# Nanobody substitutions at a mixed polar and hydrophobic site on acireductone dioxygenase

A surface that mixes hydrophobic side chains with charged and polar groups poses a chemical problem: a binder must cover the former without stripping the latter of water and leaving them unpaired. The site examined here lies on acireductone dioxygenase from Gallaecimonas, and the binder is a nanobody. All structures and outcomes are computed predictions, not measurements.

Target sequence: MTILTLCSENGIELGSWTDSAVIGEKLAAVGIDYQHLATRPLDDLSPEAVMACYQDAIANWQQQGGYQSVDVVSLQPDNPNAGELRRKFLDEHIHSEDEVRFFAAGSGIFYLHLNHHVYALTCTQGDFLSVPAGTRHWFDMGLEPYFVAVRLFTNPDGWVAQHTGDPVASNFIDAA

Starting nanobody: EVQLVESGGGLVQAGGSLRLSCVASGIDFVTDLMAWYRQPPGNERDWVATISLLSTKYADSVKGRFTVSRDNAKNTLYLQMNSLEPEDTATYYCWDHLFEIWGQGTLVTVSS

Numbering is sequential along each chain rather than by an antibody scheme. Substitutions are always in the binder, and each mutant is built on and compared with the baseline, the best design so far.

## The aromatic patch and its neighbouring loop

Mutant 1 changes Asp28 to Thr, Phe29 to Tyr and His97 to Asn. The first two, in CDR1, have no stable contacts, while His97 in CDR3 rests against target Phe153 and Trp159. Predicted binding deteriorates. The model finds no reliable arrangement for the complex, so the cause is unclear.

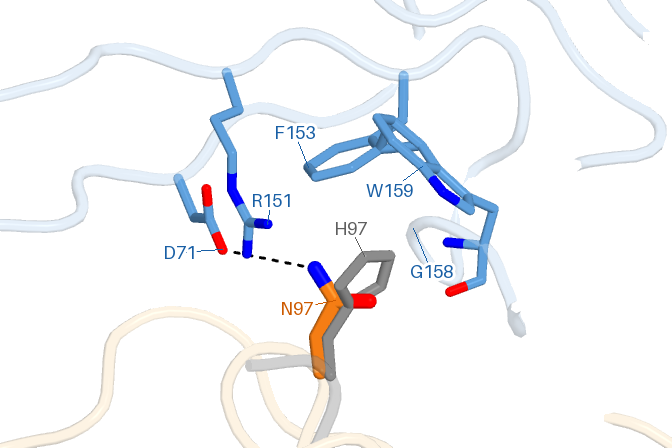
His97 to Asn near target Arg151, Phe153 and Trp159, with the old side chain gray, the new one orange and target residues blue. Each close-up shows one of several predicted models, with close polar atoms joined by dashes; the text counts only contacts that most of the models share.

Mutant 2 changes Leu33 to Phe and Ser52 to His. Leu33 contacts target Ser69, Asp71, Phe153 and Trp159, and Ser52 grazes target Val70. The model expects greatly diminished binding and cannot place the nanobody with confidence. Both replacements are larger, so crowding is plausible.

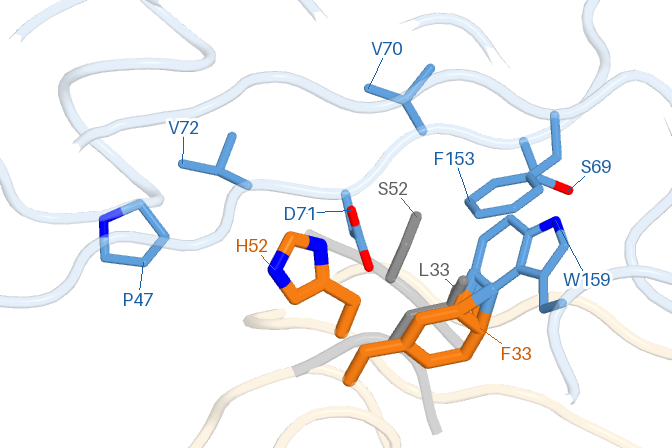
Leu33 to Phe and Ser52 to His near target Val70, Asp71, Phe153 and Trp159.

Mutant 3 changes Glu100, which lightly brushes target Lys88, His95, Ala161 and His163, to Thr. The prediction is much worse. No dependable complex emerges, but a short, branched side chain may suit this position poorly.

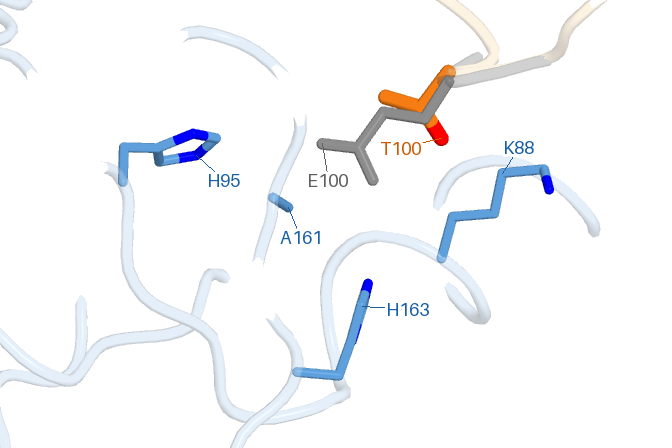
Glu100 to Thr, laid onto the earlier design's pose beside target Lys88, His95, Ala161 and His163.

Mutant 4 changes the same Glu100 to Gln, and the unengaged Asp28 to Thr. Relative to the baseline, modelled binding improves, and both substitutions are carried forward. Gln100 hydrogen-bonds to the backbone of target Trp159 and Ala161, and binder His97 gains a hydrogen bond to target Arg151. Gln keeps the reach of Glu while adding a hydrogen-bond donor, which may explain the gain. Thr28 makes no stable contact, although its contribution cannot be excluded.

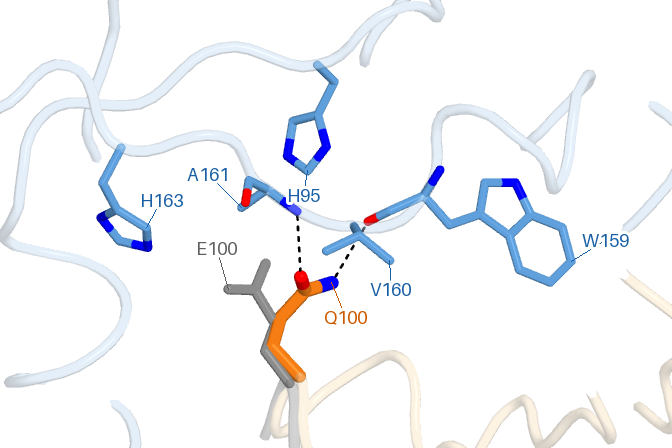
Glu100 to Gln beside target Trp159, Val160 and Ala161.

Mutant 5 changes Leu33 to Thr and His97 to Leu. Both original residues touch target Phe153 and Trp159, with Leu33 also against target Asp71 and His97 bonded to target Arg151. The computed consequence for complex formation is a loss. Thr33 hydrogen-bonds to Asp71 but leaves the aromatic rings, while Leu97 lies against Asp71, Arg151 and Trp159. Uncovering Phe153 and placing hydrocarbon against charged groups could both be costly.

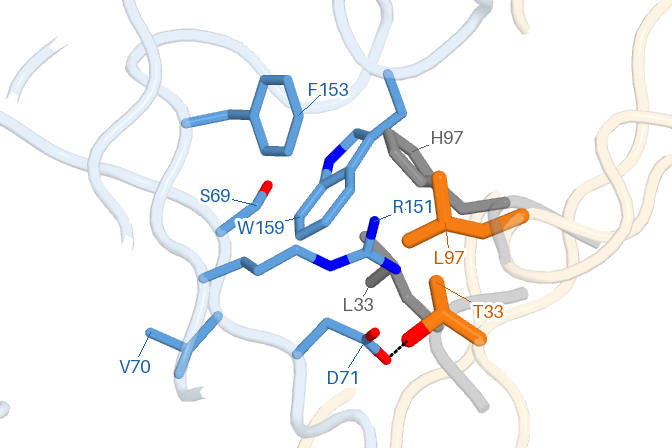
Leu33 to Thr and His97 to Leu near target Asp71, Arg151, Phe153 and Trp159.

## CDR1 and the edges of the site

Mutant 6 changes Gly26 to Asn and Leu54 to Tyr. The Gly26 backbone hydrogen-bonds to target Asn81, and Leu54 in CDR2 contacts target Met51. For this variant, predicted binding deteriorates sharply. The placement of the nanobody is uncertain, and either lost glycine flexibility or the added ring could be responsible.

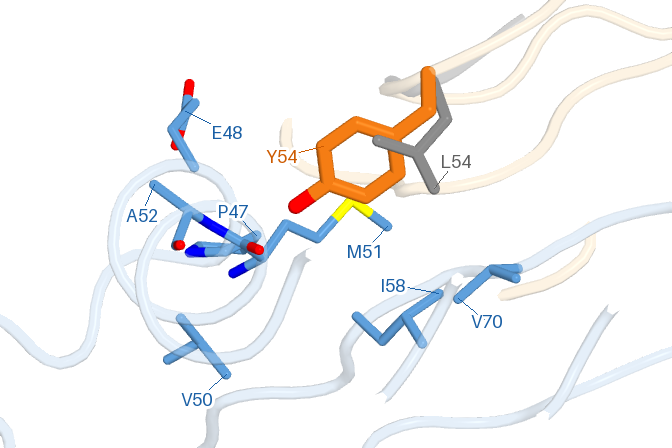
Leu54 to Tyr, laid onto the earlier design's pose near target Met51, Ile58 and Val70.

Mutant 7 changes only Phe29, still without a stable contact, to Tyr. Given this substitution, the model expects far weaker binding. It yields no trustworthy complex, so contacts cannot explain the cost of one hydroxyl group.

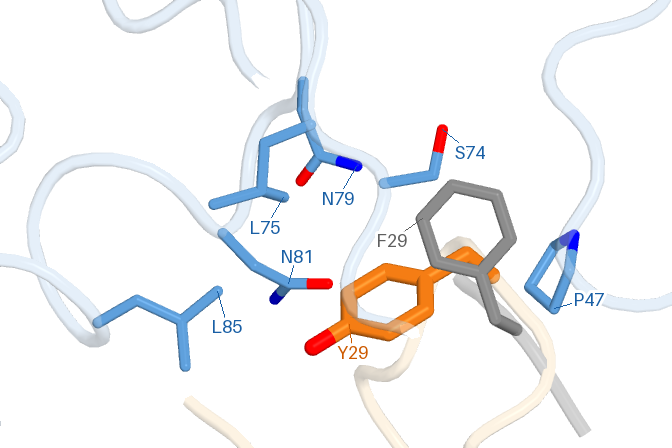
Phe29 to Tyr near target Leu75, Asn79, Asn81 and Leu85.

Mutant 8 changes Asp32 to Thr and His97 to Asn. Asp32 has no consistent partner, and His97 retains its contacts with target Arg151, Phe153 and Trp159. In a word, the prediction is better, and this mutant becomes the baseline. Thr32 touches target Pro47 and Asp71 and hydrogen-bonds to the backbone of target Val72, while Asn97 keeps only Trp159. Binder Thr28 now engages target Pro80 and Asn81. Removing a negative charge near Asp71 may let CDR1 settle closer, although the two substitutions are not separated.

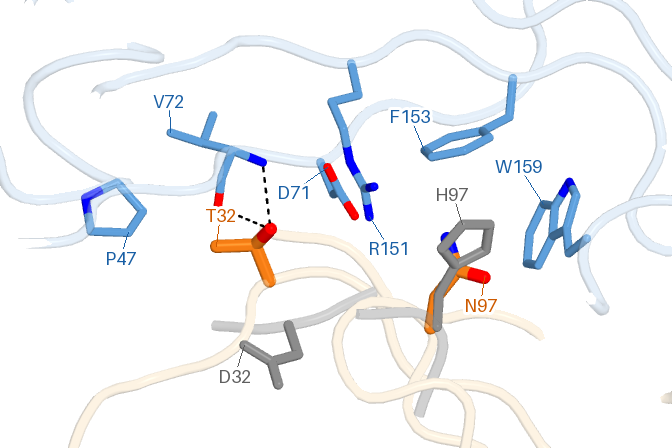
Asp32 to Thr and His97 to Asn near target Pro47, Asp71, Val72 and Trp159.

Mutant 9 changes Leu33, which contacts target Ser69, Asp71, Phe153 and Trp159, to Met. Against the baseline, computed binding deteriorates. Met33 keeps all these partners except Ser69. Hydrophobicity alone appears insufficient, and the branched shape of Leu probably fits better.

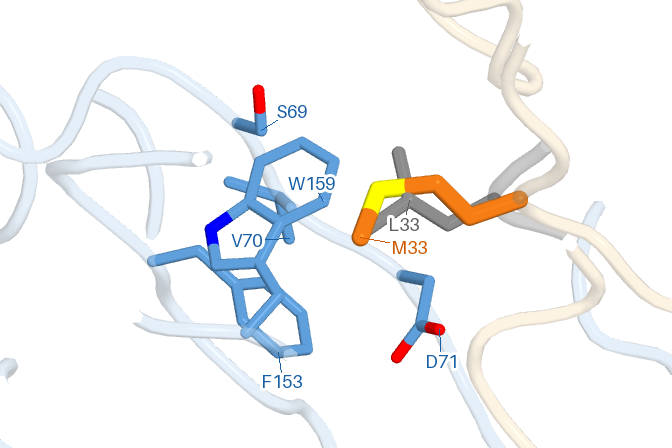
Leu33 to Met among target Ser69, Asp71, Phe153 and Trp159.

Mutant 10 changes Phe29 to Tyr, Val30 to Ile and Ser55 to Pro. Phe29 now lies against target Leu75, Asn79, Asn81 and Leu85, whereas the other two have no regular contacts. The predicted result is a gain, and all three are carried forward. Tyr29 exchanges that packing for a hydrogen bond to the backbone of target Ser74, and binder Leu54 picks up target Val70. Ile30 and Pro55 remain unengaged, so any benefit from them is presumably indirect, perhaps through loop shape.

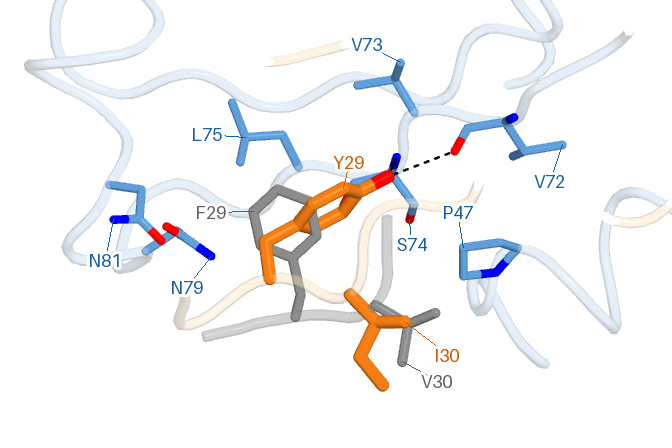
Phe29 to Tyr and Val30 to Ile near target Ser74, Leu75 and Asn81.

## The helical face and the exposed strand

Mutant 11 changes Gly26 to Arg, Leu54 to Gln and Asn97 to Lys. Gly26 bonds through its backbone to target Asn81, Leu54 contacts target Met51, Ser69 and Val70, and Asn97 touches target Trp159. Binding probably deteriorates, according to the model. Arg26 keeps the backbone bond, Gln54 hydrogen-bonds to target Gln62, and Lys97 reaches target Phe153, Gly158 and the Trp159 backbone. However, binder Leu33 loses Trp159 and binder Tyr37 loses its bond to target Pro156, suggesting that the new contacts displace more useful ones.

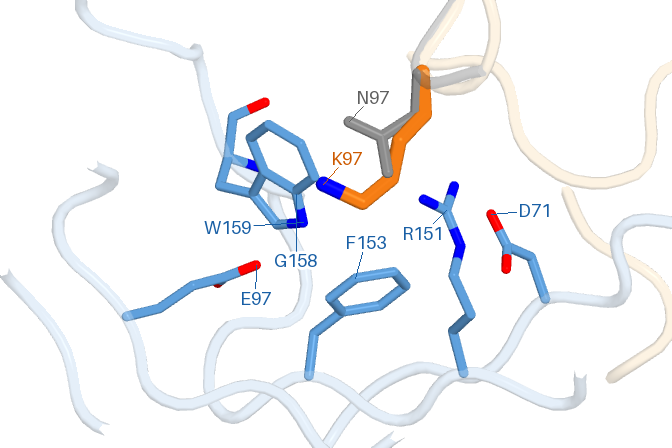
Asn97 to Lys near target Phe153, Gly158 and Trp159.

Mutant 12 changes Ala35 to Ile, Phe99 to Trp and Gln100 to Val. Ala35 skims target Trp159, Phe99 covers target Asn81, Glu84 and Leu85, and Gln100 bonds to the target backbone at Trp159 and Ala161. The model expects greatly diminished binding. Ile35 remains marginal, and Trp99 keeps the packing and adds a backbone hydrogen bond to target Lys88. Val100 merely touches Ala161, making the lost Gln bonds a likely but unisolated cause.

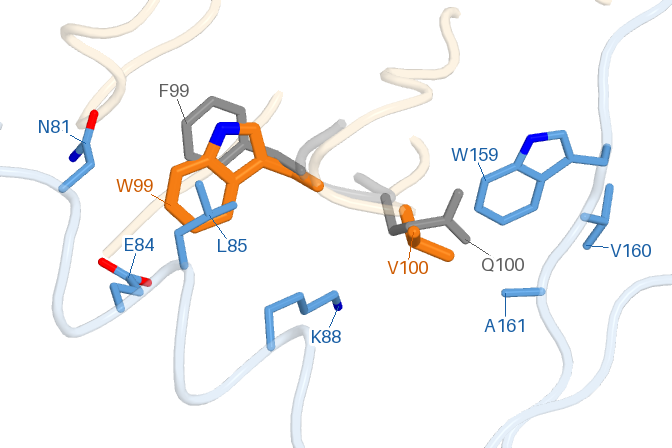
Phe99 to Trp and Gln100 to Val near target Leu85, Lys88, Trp159 and Ala161.

Mutant 13 changes Phe99, on target Asn81, Glu84 and Leu85, to Ile. The prediction is roughly neutral, and the baseline stands. Ile99 contacts target Glu84, Leu85 and Lys88, while binder Tyr29 gains Asn81 and Leu85. This helical surface apparently does not require a ring at position 99.

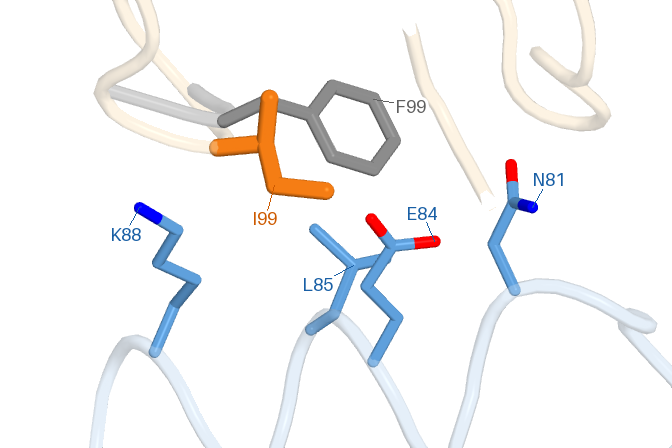
Phe99 to Ile against target Asn81, Glu84, Leu85 and Lys88.

Mutant 14 returns Tyr29, hydrogen-bonded to the backbone of target Ser74, to Phe. Relative to the baseline, predicted binding improves, and the substitution is kept. Phe29 again contacts target Leu75, Asn79, Asn81 and Leu85, and binder Ser52 and Leu53 form hydrogen bonds to the backbone of target Val70. Phe also outperforms Tyr in the comparison made by mutant 7, so mutant 10 probably gains through Ile30, Pro55 or both.

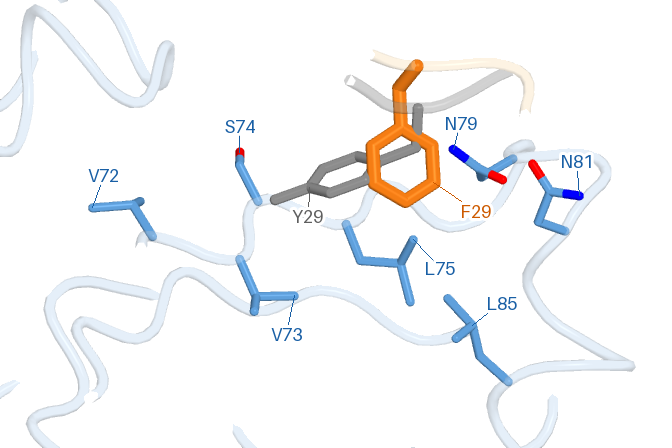
Tyr29 to Phe near target Ser74, Leu75, Asn81 and Leu85.

Mutant 15 changes Thr50 to Leu and Phe99 to Leu. Thr50 touches target Trp159, and Phe99 contacts target Asn81 and Leu85. The modelled effect on complex formation is a loss. Leu99 keeps only Leu85, while Leu50 adds target Ser69 and binder Ser52 loses both Ser69 and its bond to target Val70. The larger Leu50 may disturb CDR2, though Leu99 could also contribute.

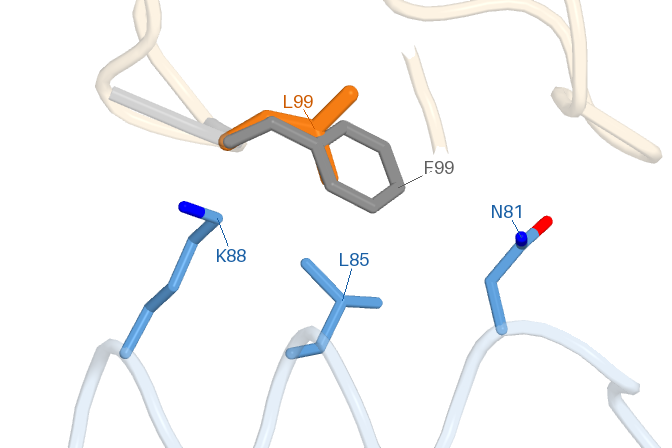
Phe99 to Leu near target Asn81, Leu85 and Lys88.

Mutant 16 changes Phe29 to Ser and Leu54 to Gln. Phe29 contacts target Leu75, Asn79, Asn81 and Leu85, and Leu54 touches target Gln62, Ser69 and Val70. Predicted binding persists essentially unchanged, so the baseline stays. Ser29 disengages, and binder Ser52 and Leu53 lose their bonds to Val70. Gln54 hydrogen-bonds to Gln62 and touches target Met51 and Val70, and Leu53 gains target Pro47 and Glu48, which may compensate.

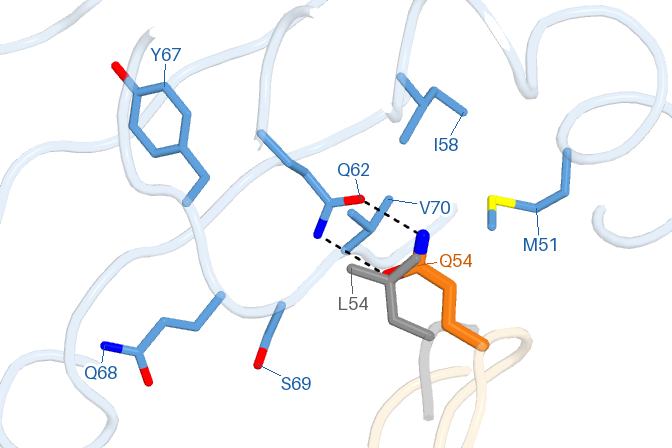
Leu54 to Gln near target Met51, Gln62 and Val70.

## What the site asks of a binder

The best design is mutant 14, predicted to bind far better than the starting nanobody and modelled with a confident interface. It carries Thr28, Ile30, Thr32, Pro55, Asn97 and Gln100.

Final nanobody: EVQLVESGGGLVQAGGSLRLSCVASGITFITTLMAWYRQPPGNERDWVATISLLPTKYADSVKGRFTVSRDNAKNTLYLQMNSLEPEDTATYYCWDNLFQIWGQGTLVTVSS

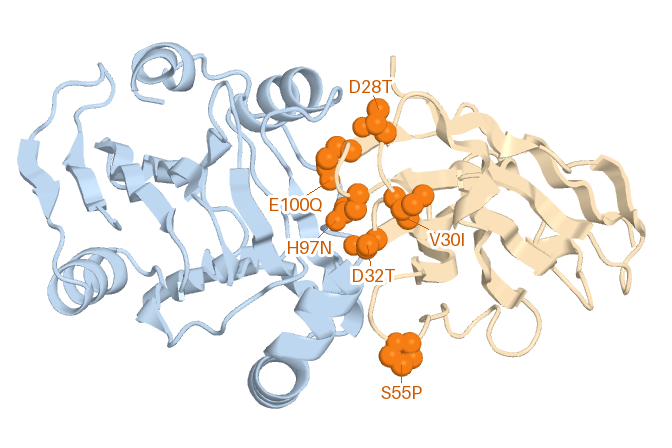
The whole final complex, with the target pale blue, the binder pale orange and side chains that differ from the start as orange spheres.

The predictions favor hydrophobic coverage of two target patches. Binder Leu33 covers Phe153 and Trp159, and every mutant replacing it fares worse. Binder Phe29, Leu98 and Phe99 gather around Leu85. Position 99 also accepts Ile, and position 29 prefers Phe to Tyr, although Ser is tolerated alongside Gln54.

Around these patches, the predictions favor neutral polar side chains that pair with the target's backbone and amides: Gln100 with Trp159 and Ala161, Thr32 with Val72, Thr28 with Asn81, and Ser52 with Val70. The first three replace acidic residues, though each does so together with another substitution. Binder position 97 accommodates the compact Asn, and framework Tyr37 holds the backbone of target Pro156.

The clearest choices to avoid are Met at binder position 33, Tyr at 29 and Thr at 100. Added bulk at 26, 50 or 52, Val at 100, and Leu or Lys at 97 are also suspect, but appear only in combinations.